The target is fructose-bisphosphate aldolase from an unclassified Psychrobacter, possibly a single domain of it.

Target sequence: MFDLVHEMRARIMTCDCFDSERVLGAILFEDTMEREVNGKSTANHLWEDKNIVPFLKVDKGLAEQMSGVQVMKPIPNLDLLLDKAKNYPVFGTKMRSVIYEPNVDGIELVVQQQFDVAKQIISKGFMPIVEPESILTVHKSMIAKCC

Starting minibinder sequence: MKYFVDFSPDFPELSSPDSDDLSDLDLYILSRYRDALRELRKKNGSSTPPRIIVIINGSYFIFQ

Structure prediction before any mutation:
């Protein structure tokens, strides 16, 4: 499964329309970061060959729903993952939580957790991306248009 | 205008710097992130305040 998914991602990342005129940054998960594209690590391909800024997804998925949201599961090995990312030209990270309804207490739980994790990420020298996905968000998949 | 491309899901997802379609809920969430960043800056006391990128509803915002 991961091999086929990586092959698909590599084809997109090597496409001529996938360039720094259209793309600022690309977010990878750990397996993709540790693989290769065009004989380089994925992050080195992005940065050196495409001038696209690499980011790493660091969350391990969502906890059970509470108060109208799903906060992230604990990330017990975050420092280890960030140290691994230092072996690559990874500029920053991404984490994702989900908000299903306008529950003030739930939203504060999401914000507090994400900022606690973001403080740890900043202390390791990375730029955090935080994503509070609302359930009404329409997903946009535009890669086919680029190619 | 430049995109972020997220390859972590099975189908890559795009985010743009366009906020035209934010719902009232999205705007409230974004305001809470702004407040949280303000509080982080107070505790750090740094002359170089930390930057955070927020992705919400297919849009991204770079907070400085």
């Amino acid at each position: 499964m991961f091999d086929l998914v990586h092959e698909m991602r590599a084809r997109i990342m090597t496409c001529d329309c996938f360039d720094s005129e259209r793309v600022l940054g690309a977010i990878l998960f750990e397996d993709t970061m540790e693989r290769e594209v065009n004989g380089k690590s994925t992050a080195n391909h992005l940065w050196e060959d495409k001038n696209i800024v690499p980011f790493l997804k660091v969350d391990k998925g969502l906890a059970e729903q509470m108060s109208g949201v799903q906060v992230m599961k604990p990330i017990p090995n975050l420092d280890l993952l960030l140290d691994k990312a230092k072996n690559y030209p990874v500029f920053g990270t991404k984490m994702r939580s989900v908000i299903y309804e306008p529950n003030v207490d739930g939203i504060e739980l999401v914000v507090q957790q994400q900022f606690d994790v973001a403080k740890q990420i900043i202390s390791k020298g990375f730029m955090p991306i935080v994503e509070p996905e609302s359930i009404l968000t329409v997903h946009k998949s535009m890669i086919a248009k680029c190619c | 205008m430049k995109y972020f491309v997220d390859f972590s899901p099975d189908f890559p997802e795009l985010s743009s710097p366009d906020s035209d379609d934010l719902s009232d809920l999205d705007l409230y969430i974004l305001s809470r992130y702004r407040d949280a960043l303000r509080e982080l800056r107070k505790k750090n006391g740094s002359s170089t305040p930390p930057r955070i990128i927020v992705i919400i509803n297919g849009s991204y915002f770079i907070f400085q």

Every structure and every verdict on binding below comes from computation, not from experiment.

The first step made the binder substitutions F11L+I29Y. F11 had no lasting contact with the target, while I29, on the binder's helix, lay against target I99, I107 and P132. The modelled interface deteriorated sharply, and the starting design remained the parent sequence. Y29 still touched I99 and I107 but lost P132. The ring may have been too bulky for this hydrophobic patch, although an indirect effect of F11L could not be excluded.

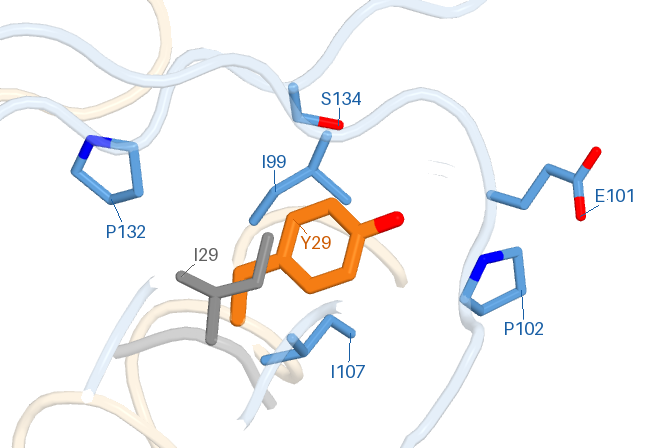
Binder I29Y near target I99, I107 and P132, with the old side chain gray, the new one orange and target residues blue. Only one of the repeated predictions is pictured each time, with dashes for its possible hydrogen bonds; the text goes by what most predictions agree on, which may be fewer bonds.

Next came D26E+I55L. D26, on the helix, hydrogen-bonded to target S134; I55, on the third strand, touched target I129 and E131 and paired its backbone with V130. Computed binding held level, and the pair was set aside. The longer E26 only grazed S134, whereas L55 reproduced the isoleucine's contacts. The S134 bond therefore appeared dispensable.

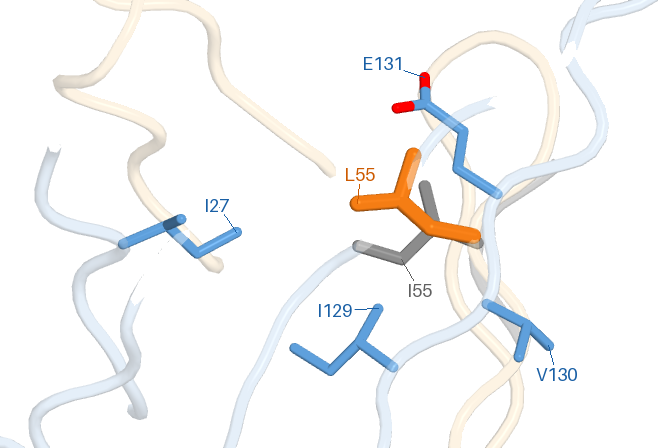
Binder I55L beside target I27, I129, V130 and E131.

The third step was F4I+K43E. F4, on the first strand, rested on target L24, G25, F55 and I129, and K43, on the helix, had no steady partner. This design ranked better and became the parent sequence. I4 traded the ring's contacts for target I27, E43 formed a salt bridge with target K119, and binder P50 and I52 reached target I122. Replacing a positive charge near K119 with a negative one plausibly helped, as might a β-branched residue suited to a strand, but the two effects were not separated.

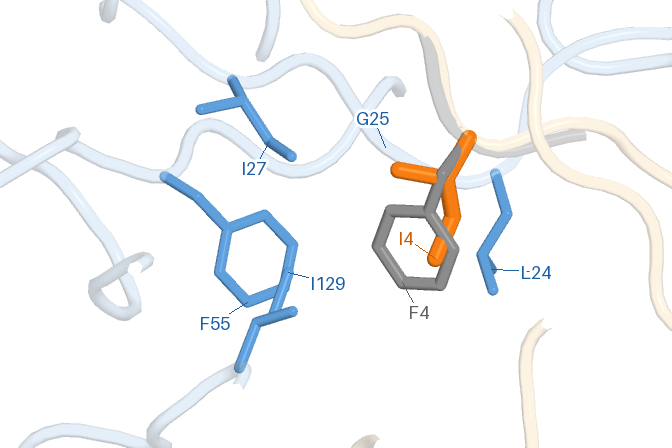
Binder F4I among target L24, G25, I27, F55 and I129.

F7L+L37Y followed. F7, in the loop after the first strand, contacted target R9, I12, M13, F18 and A26, while L37, on the helix, leaned on target F115. The modelled interface improved, and both substitutions entered the parent sequence. L7 retained I12 and M13, along with its backbone hydrogen bonds to R9 and I27, and Y37 stayed on F115. Binder S8 gained a backbone bond to target I27, and binder L40 reached target I122. An aromatic partner for F115 or a more easily seated loop could have accounted for the gain.

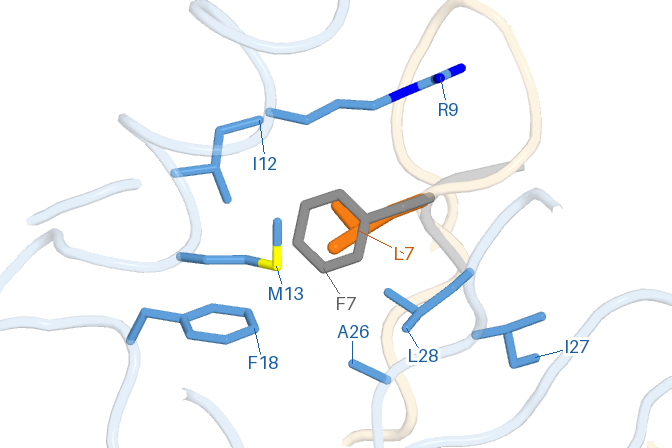
Binder F7L with target R9, I12, M13, F18 and A26.

In Y28F+I53F, the helix residue Y28 had touched target I107, and I53, on the third strand, had touched target M127 and I129. The ranking was essentially unchanged, so neither was kept. F28 added target V104 and F53 added target L24, with the strand's backbone bonds to target P128 and V130 intact. Binder I29 lost target I107, however, so the packing may have been redistributed more than strengthened.

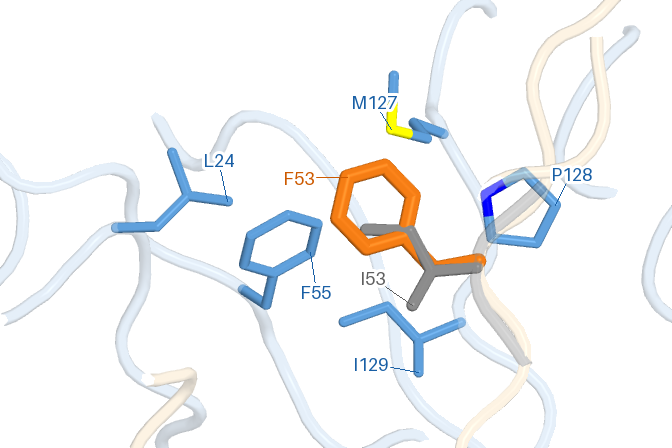
Binder I53F near target L24, F55, M127 and I129.

The sixth step, L7F+R51K, restored the original ring where L7 touched target I12 and M13, and replaced a loop arginine lying on target M127. There was no predicted gain or loss, and the parent sequence stood. F7 recovered its broader packing, binder S8 lost its backbone bonds to target R9 and I27, and K51 kept M127. Since phenylalanine served about as well as leucine, L37Y became the likelier source of the earlier gain, though it was never tested alone.

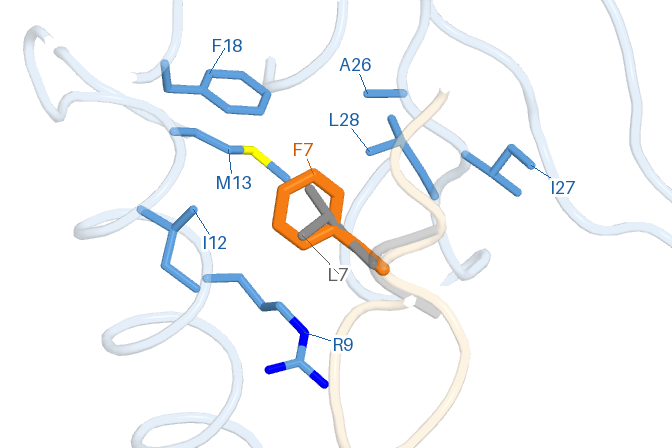
Binder L7F with target R9, I12, M13, F18 and A26.

P17N+L25F altered a loop proline with no stable target contact and a helix leucine resting on target P102. Computed binding hardly moved, and the pair was dropped. N17 remained unengaged, while F25 spread across target I99, P102, I107 and L136. Binder D26 lost its bond to target S134, and binder K2 slipped off target R22 and V23, which may have offset the wider hydrophobic contact.

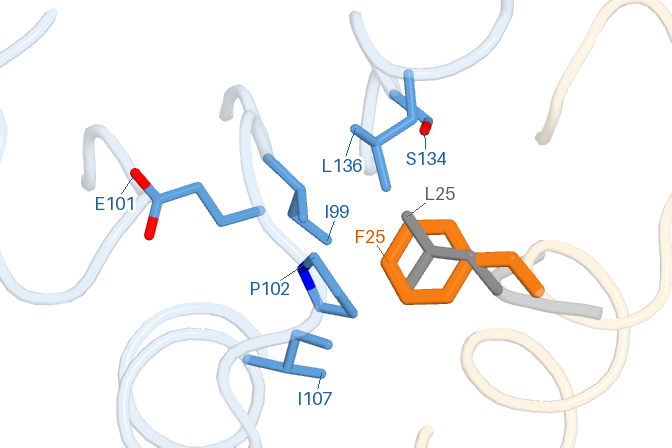
Binder L25F among target I99, P102, I107 and L136.

The next step combined I4R+I52A. I4 sat on target I27, and I52, on the third strand, lay against target F115, I122 and P128. The result was a large predicted loss, and the parent sequence was retained. The binder shifted on the target: R4 merely brushed target L24, A52 barely reached target M127 and P128, and binder Y3 lost its backbone bond to target R22. Placing a charge on a nonpolar surface and removing most of a hydrophobic side chain could each have loosened the strands.

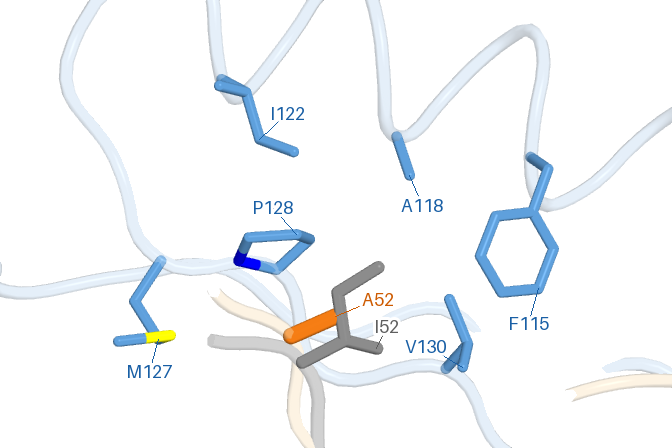
Binder I52A near target F115, I122, M127 and P128.

R32K+R51K exchanged two arginines, the helix residue salt-bridged to target E108 and the loop residue on target M127. The design ranked level with the parent sequence and was not adopted. K32 gave up the bridge and only skimmed target V111, while K51 held M127. The E108 bridge seemed to contribute little, as is common for ion pairs that compete with water.

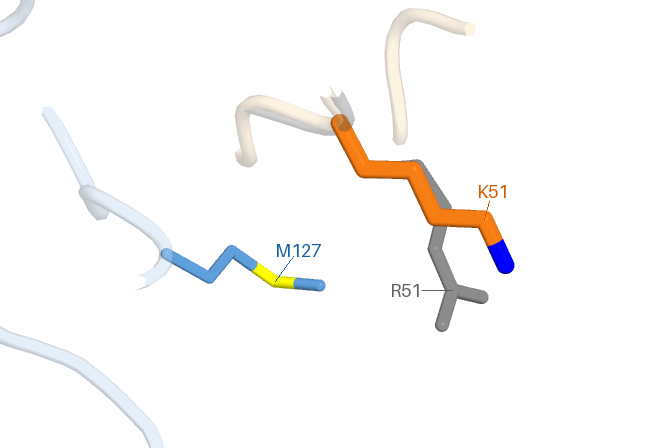
Binder R51K beside target M127.

The tenth step was K2Y+E43W. K2, near the binder's N-terminus, hydrogen-bonded to the backbone of target S20 and lay along E21 through L24; E43 paired with target K119. The modelled interface neither improved nor deteriorated, leaving the parent sequence in place. Y2 retained only E21, and W43 packed against K119. A negative charge at position 43 was thus apparently optional, perhaps because an indole can lie along a lysine's aliphatic chain.

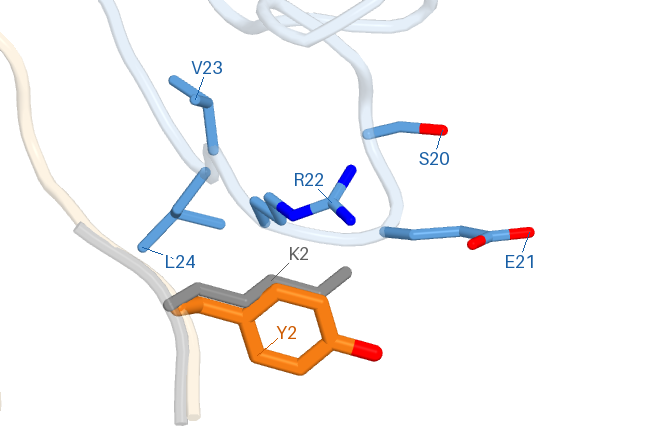
Binder K2Y along target S20, E21, R22, V23 and L24.

L7Y+I53D changed the leucine on target I12 and M13 and the isoleucine on target M127 and I129. Computed binding went down, and the pair was discarded. Y7 added target F18 and A26, and D53 preserved the isoleucine's contacts, but binder S8 lost its bond to target R9 and binder V5 lost target F18. Both substitutions put polar groups against hydrophobic surfaces, so either could have carried a cost for shedding water.

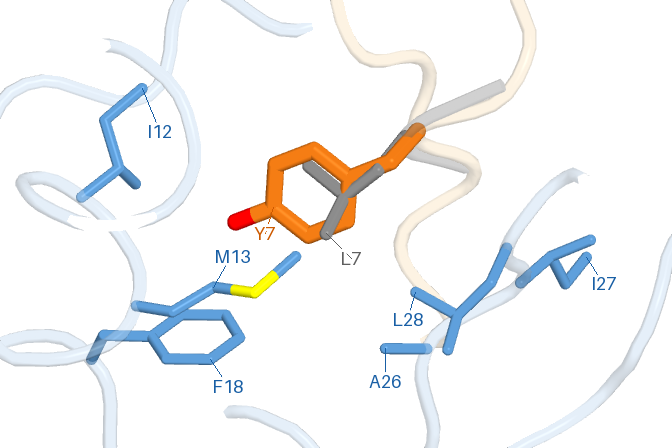
Binder L7Y with target I12, M13, F18 and A26.

K42R+R51K involved a helix lysine with no persistent target partner and, again, the arginine on target M127. The ranking stayed about the same, as did the parent sequence. R42 found no partner either, and K51 lay on M127, as might be expected of exchanges that preserve both charge and a long aliphatic stem.

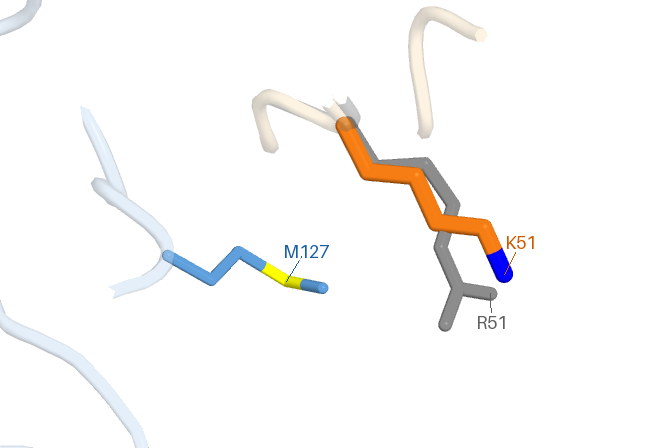
Binder R51K next to target M127.

R51K+I52V then paired that substitution at target M127 with a change to the isoleucine touching target F115, I122 and P128. The pair was expected neither to help nor to hurt and was not carried forward. K51 kept its contact, while V52 retained only P128. Valine's branched, strand-favoring side chain apparently sufficed. This left open whether alanine had been too small or I4R had caused the eighth step's loss.

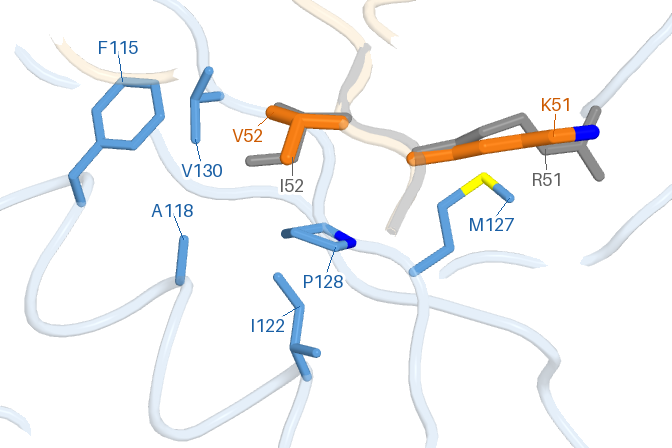
Binder I52V and R51K near target F115, I122, M127 and P128.

In Y3F+L7Y, the first-strand residue Y3 had paired its backbone with target R22 and L24, and L7 had contacted target I12 and M13. The design ranked worse and did not replace the parent sequence. F3 kept the backbone pairing, and Y7 covered the same target residues as phenylalanine had. Binder S8 again lost its bond to target R9, but that had also happened harmlessly with L7F. With L7Y common to two predicted losses, its hydroxyl in a largely nonpolar pocket became the likely culprit.

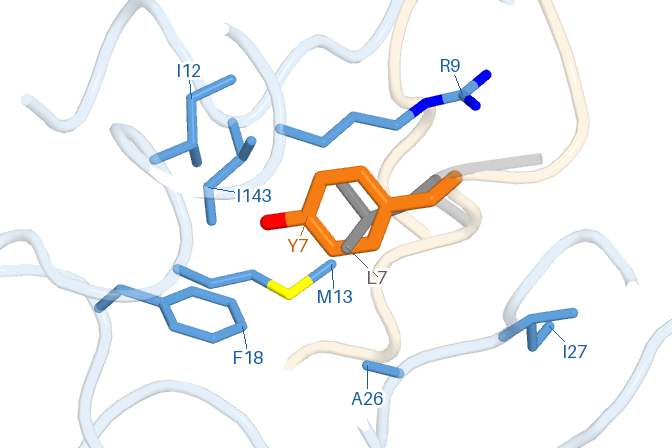
Binder L7Y among target R9, I12, M13, F18 and A26.

K2R+I29V revisited the lysine along target S20 through L24 and the isoleucine on target I99, I107 and P132. Computed binding was comparable, and the parent sequence continued unaltered. Both new residues reproduced the old contacts, suggesting that this patch accepted a slightly smaller hydrophobic side chain.

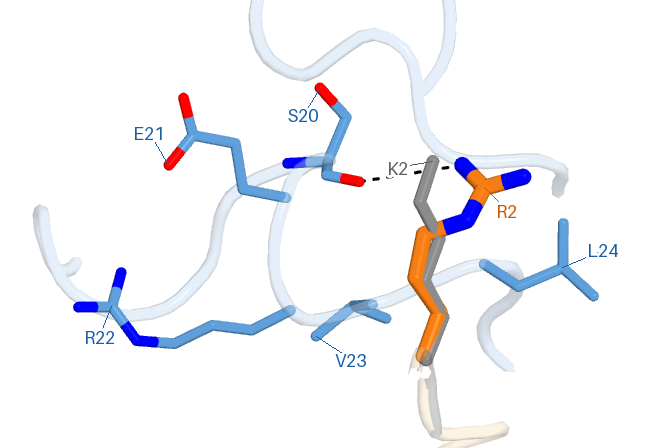
Binder K2R along target S20, E21, R22, V23 and L24.

The sixteenth step, Y3V+R51K, replaced the tyrosine backbone-bonded to target R22 and L24 and the arginine on target M127. No appreciable change was predicted, and neither substitution was retained. V3 preserved the pairing and added target V23, while K51 behaved as before. Position 3 seemed to work mainly through its backbone, which strengthened the case against L7Y in the fourteenth step.

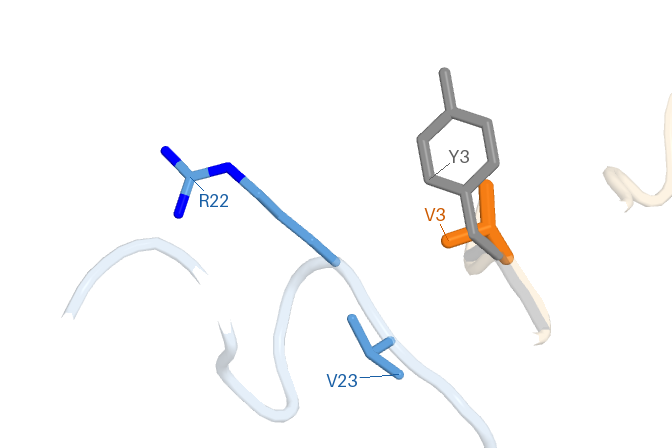
Binder Y3V beside target R22 and V23.

Y37F+N57G removed the hydroxyl from the ring on target F115 and the side chain from a loop residue without a steady contact. The variant ranked alongside the parent sequence, which was kept. F37 stayed on F115, G57 grazed target T137, and binder L40, P50 and I52 all lost target I122. Neither the hydroxyl nor the I122 contacts appeared essential.

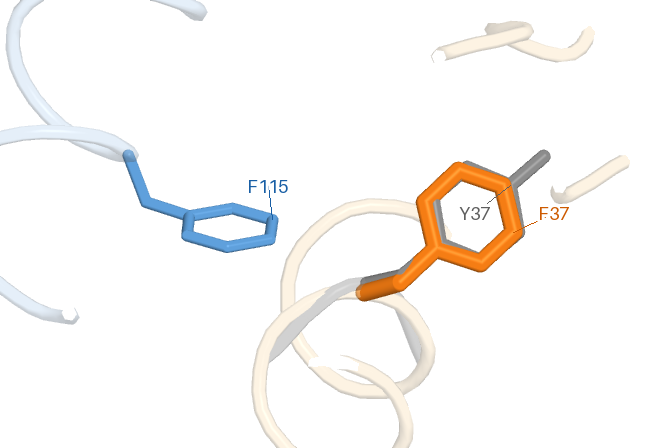
Binder Y37F against target F115.

I29N+I53M changed the isoleucines on target I99, I107 and P132 and on target M127 and I129. The modelled interface was about as good as before, and the pair was not taken up. N29 made only glancing contacts, while M53 kept I129 and the backbone bonds. Tolerance of asparagine suggested that any harm from I29Y had come from bulk more than from polarity or lost packing.

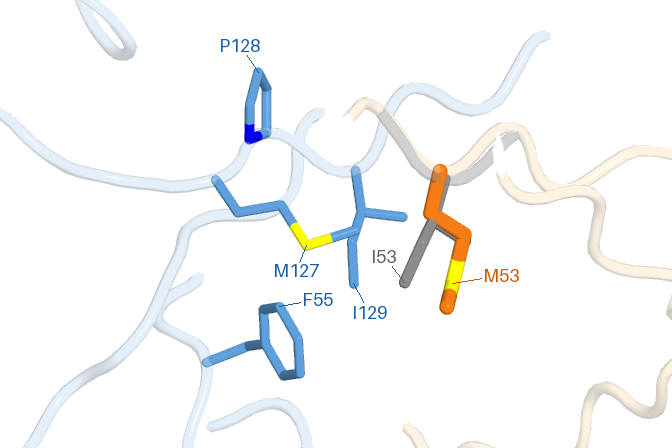
Binder I53M near target F55, M127, P128 and I129.

The best design overall came from the fourth step and carried F4I+F7L+L37Y+K43E. It ranked better than the start, with a confidently predicted interface.

Final sequence: MKYIVDLSPDFPELSSPDSDDLSDLDLYILSRYRDAYRELRKENGSSTPPRIIVIINGSYFIFQ

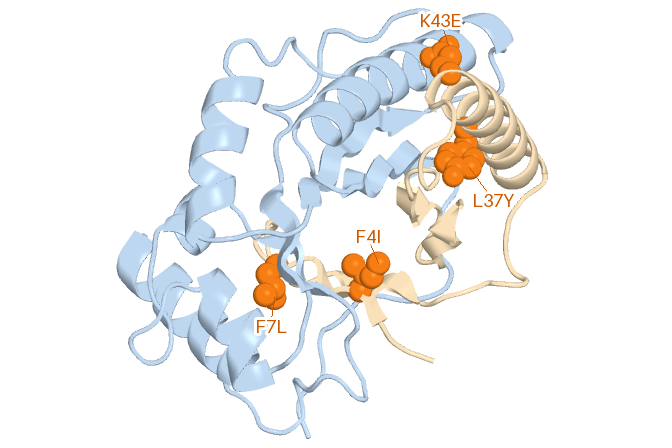
The final complex, with the target pale blue, the binder pale orange and side chains that differ from the start as orange spheres.

The predictions favor a binder that pairs two strands with the target's own: binder Y3, V5 and L7 along target R22 through I27, and binder I53 and I55 along target P128 through V130. These strands suit hydrophobic side chains, with isoleucine at 4, isoleucine or valine at 52, and isoleucine, phenylalanine or methionine at 53. Position 7 suits leucine or phenylalanine against target I12 and M13. On the helix, the models favor an aromatic residue at 37 against target F115, glutamate or tryptophan at 43 beside target K119, and a modestly sized residue at 29. Binder Y33, on target V111, Q114, F115, V130 and P132, looks central but was never varied, while positions 2, 26, 32 and 51 tolerated the replacements tried.

Tyrosine at 7 is the most consistently disfavored choice. Tyrosine at 29, arginine at 4, alanine at 52 and aspartate at 53 also warrant caution, although each appeared only alongside another substitution.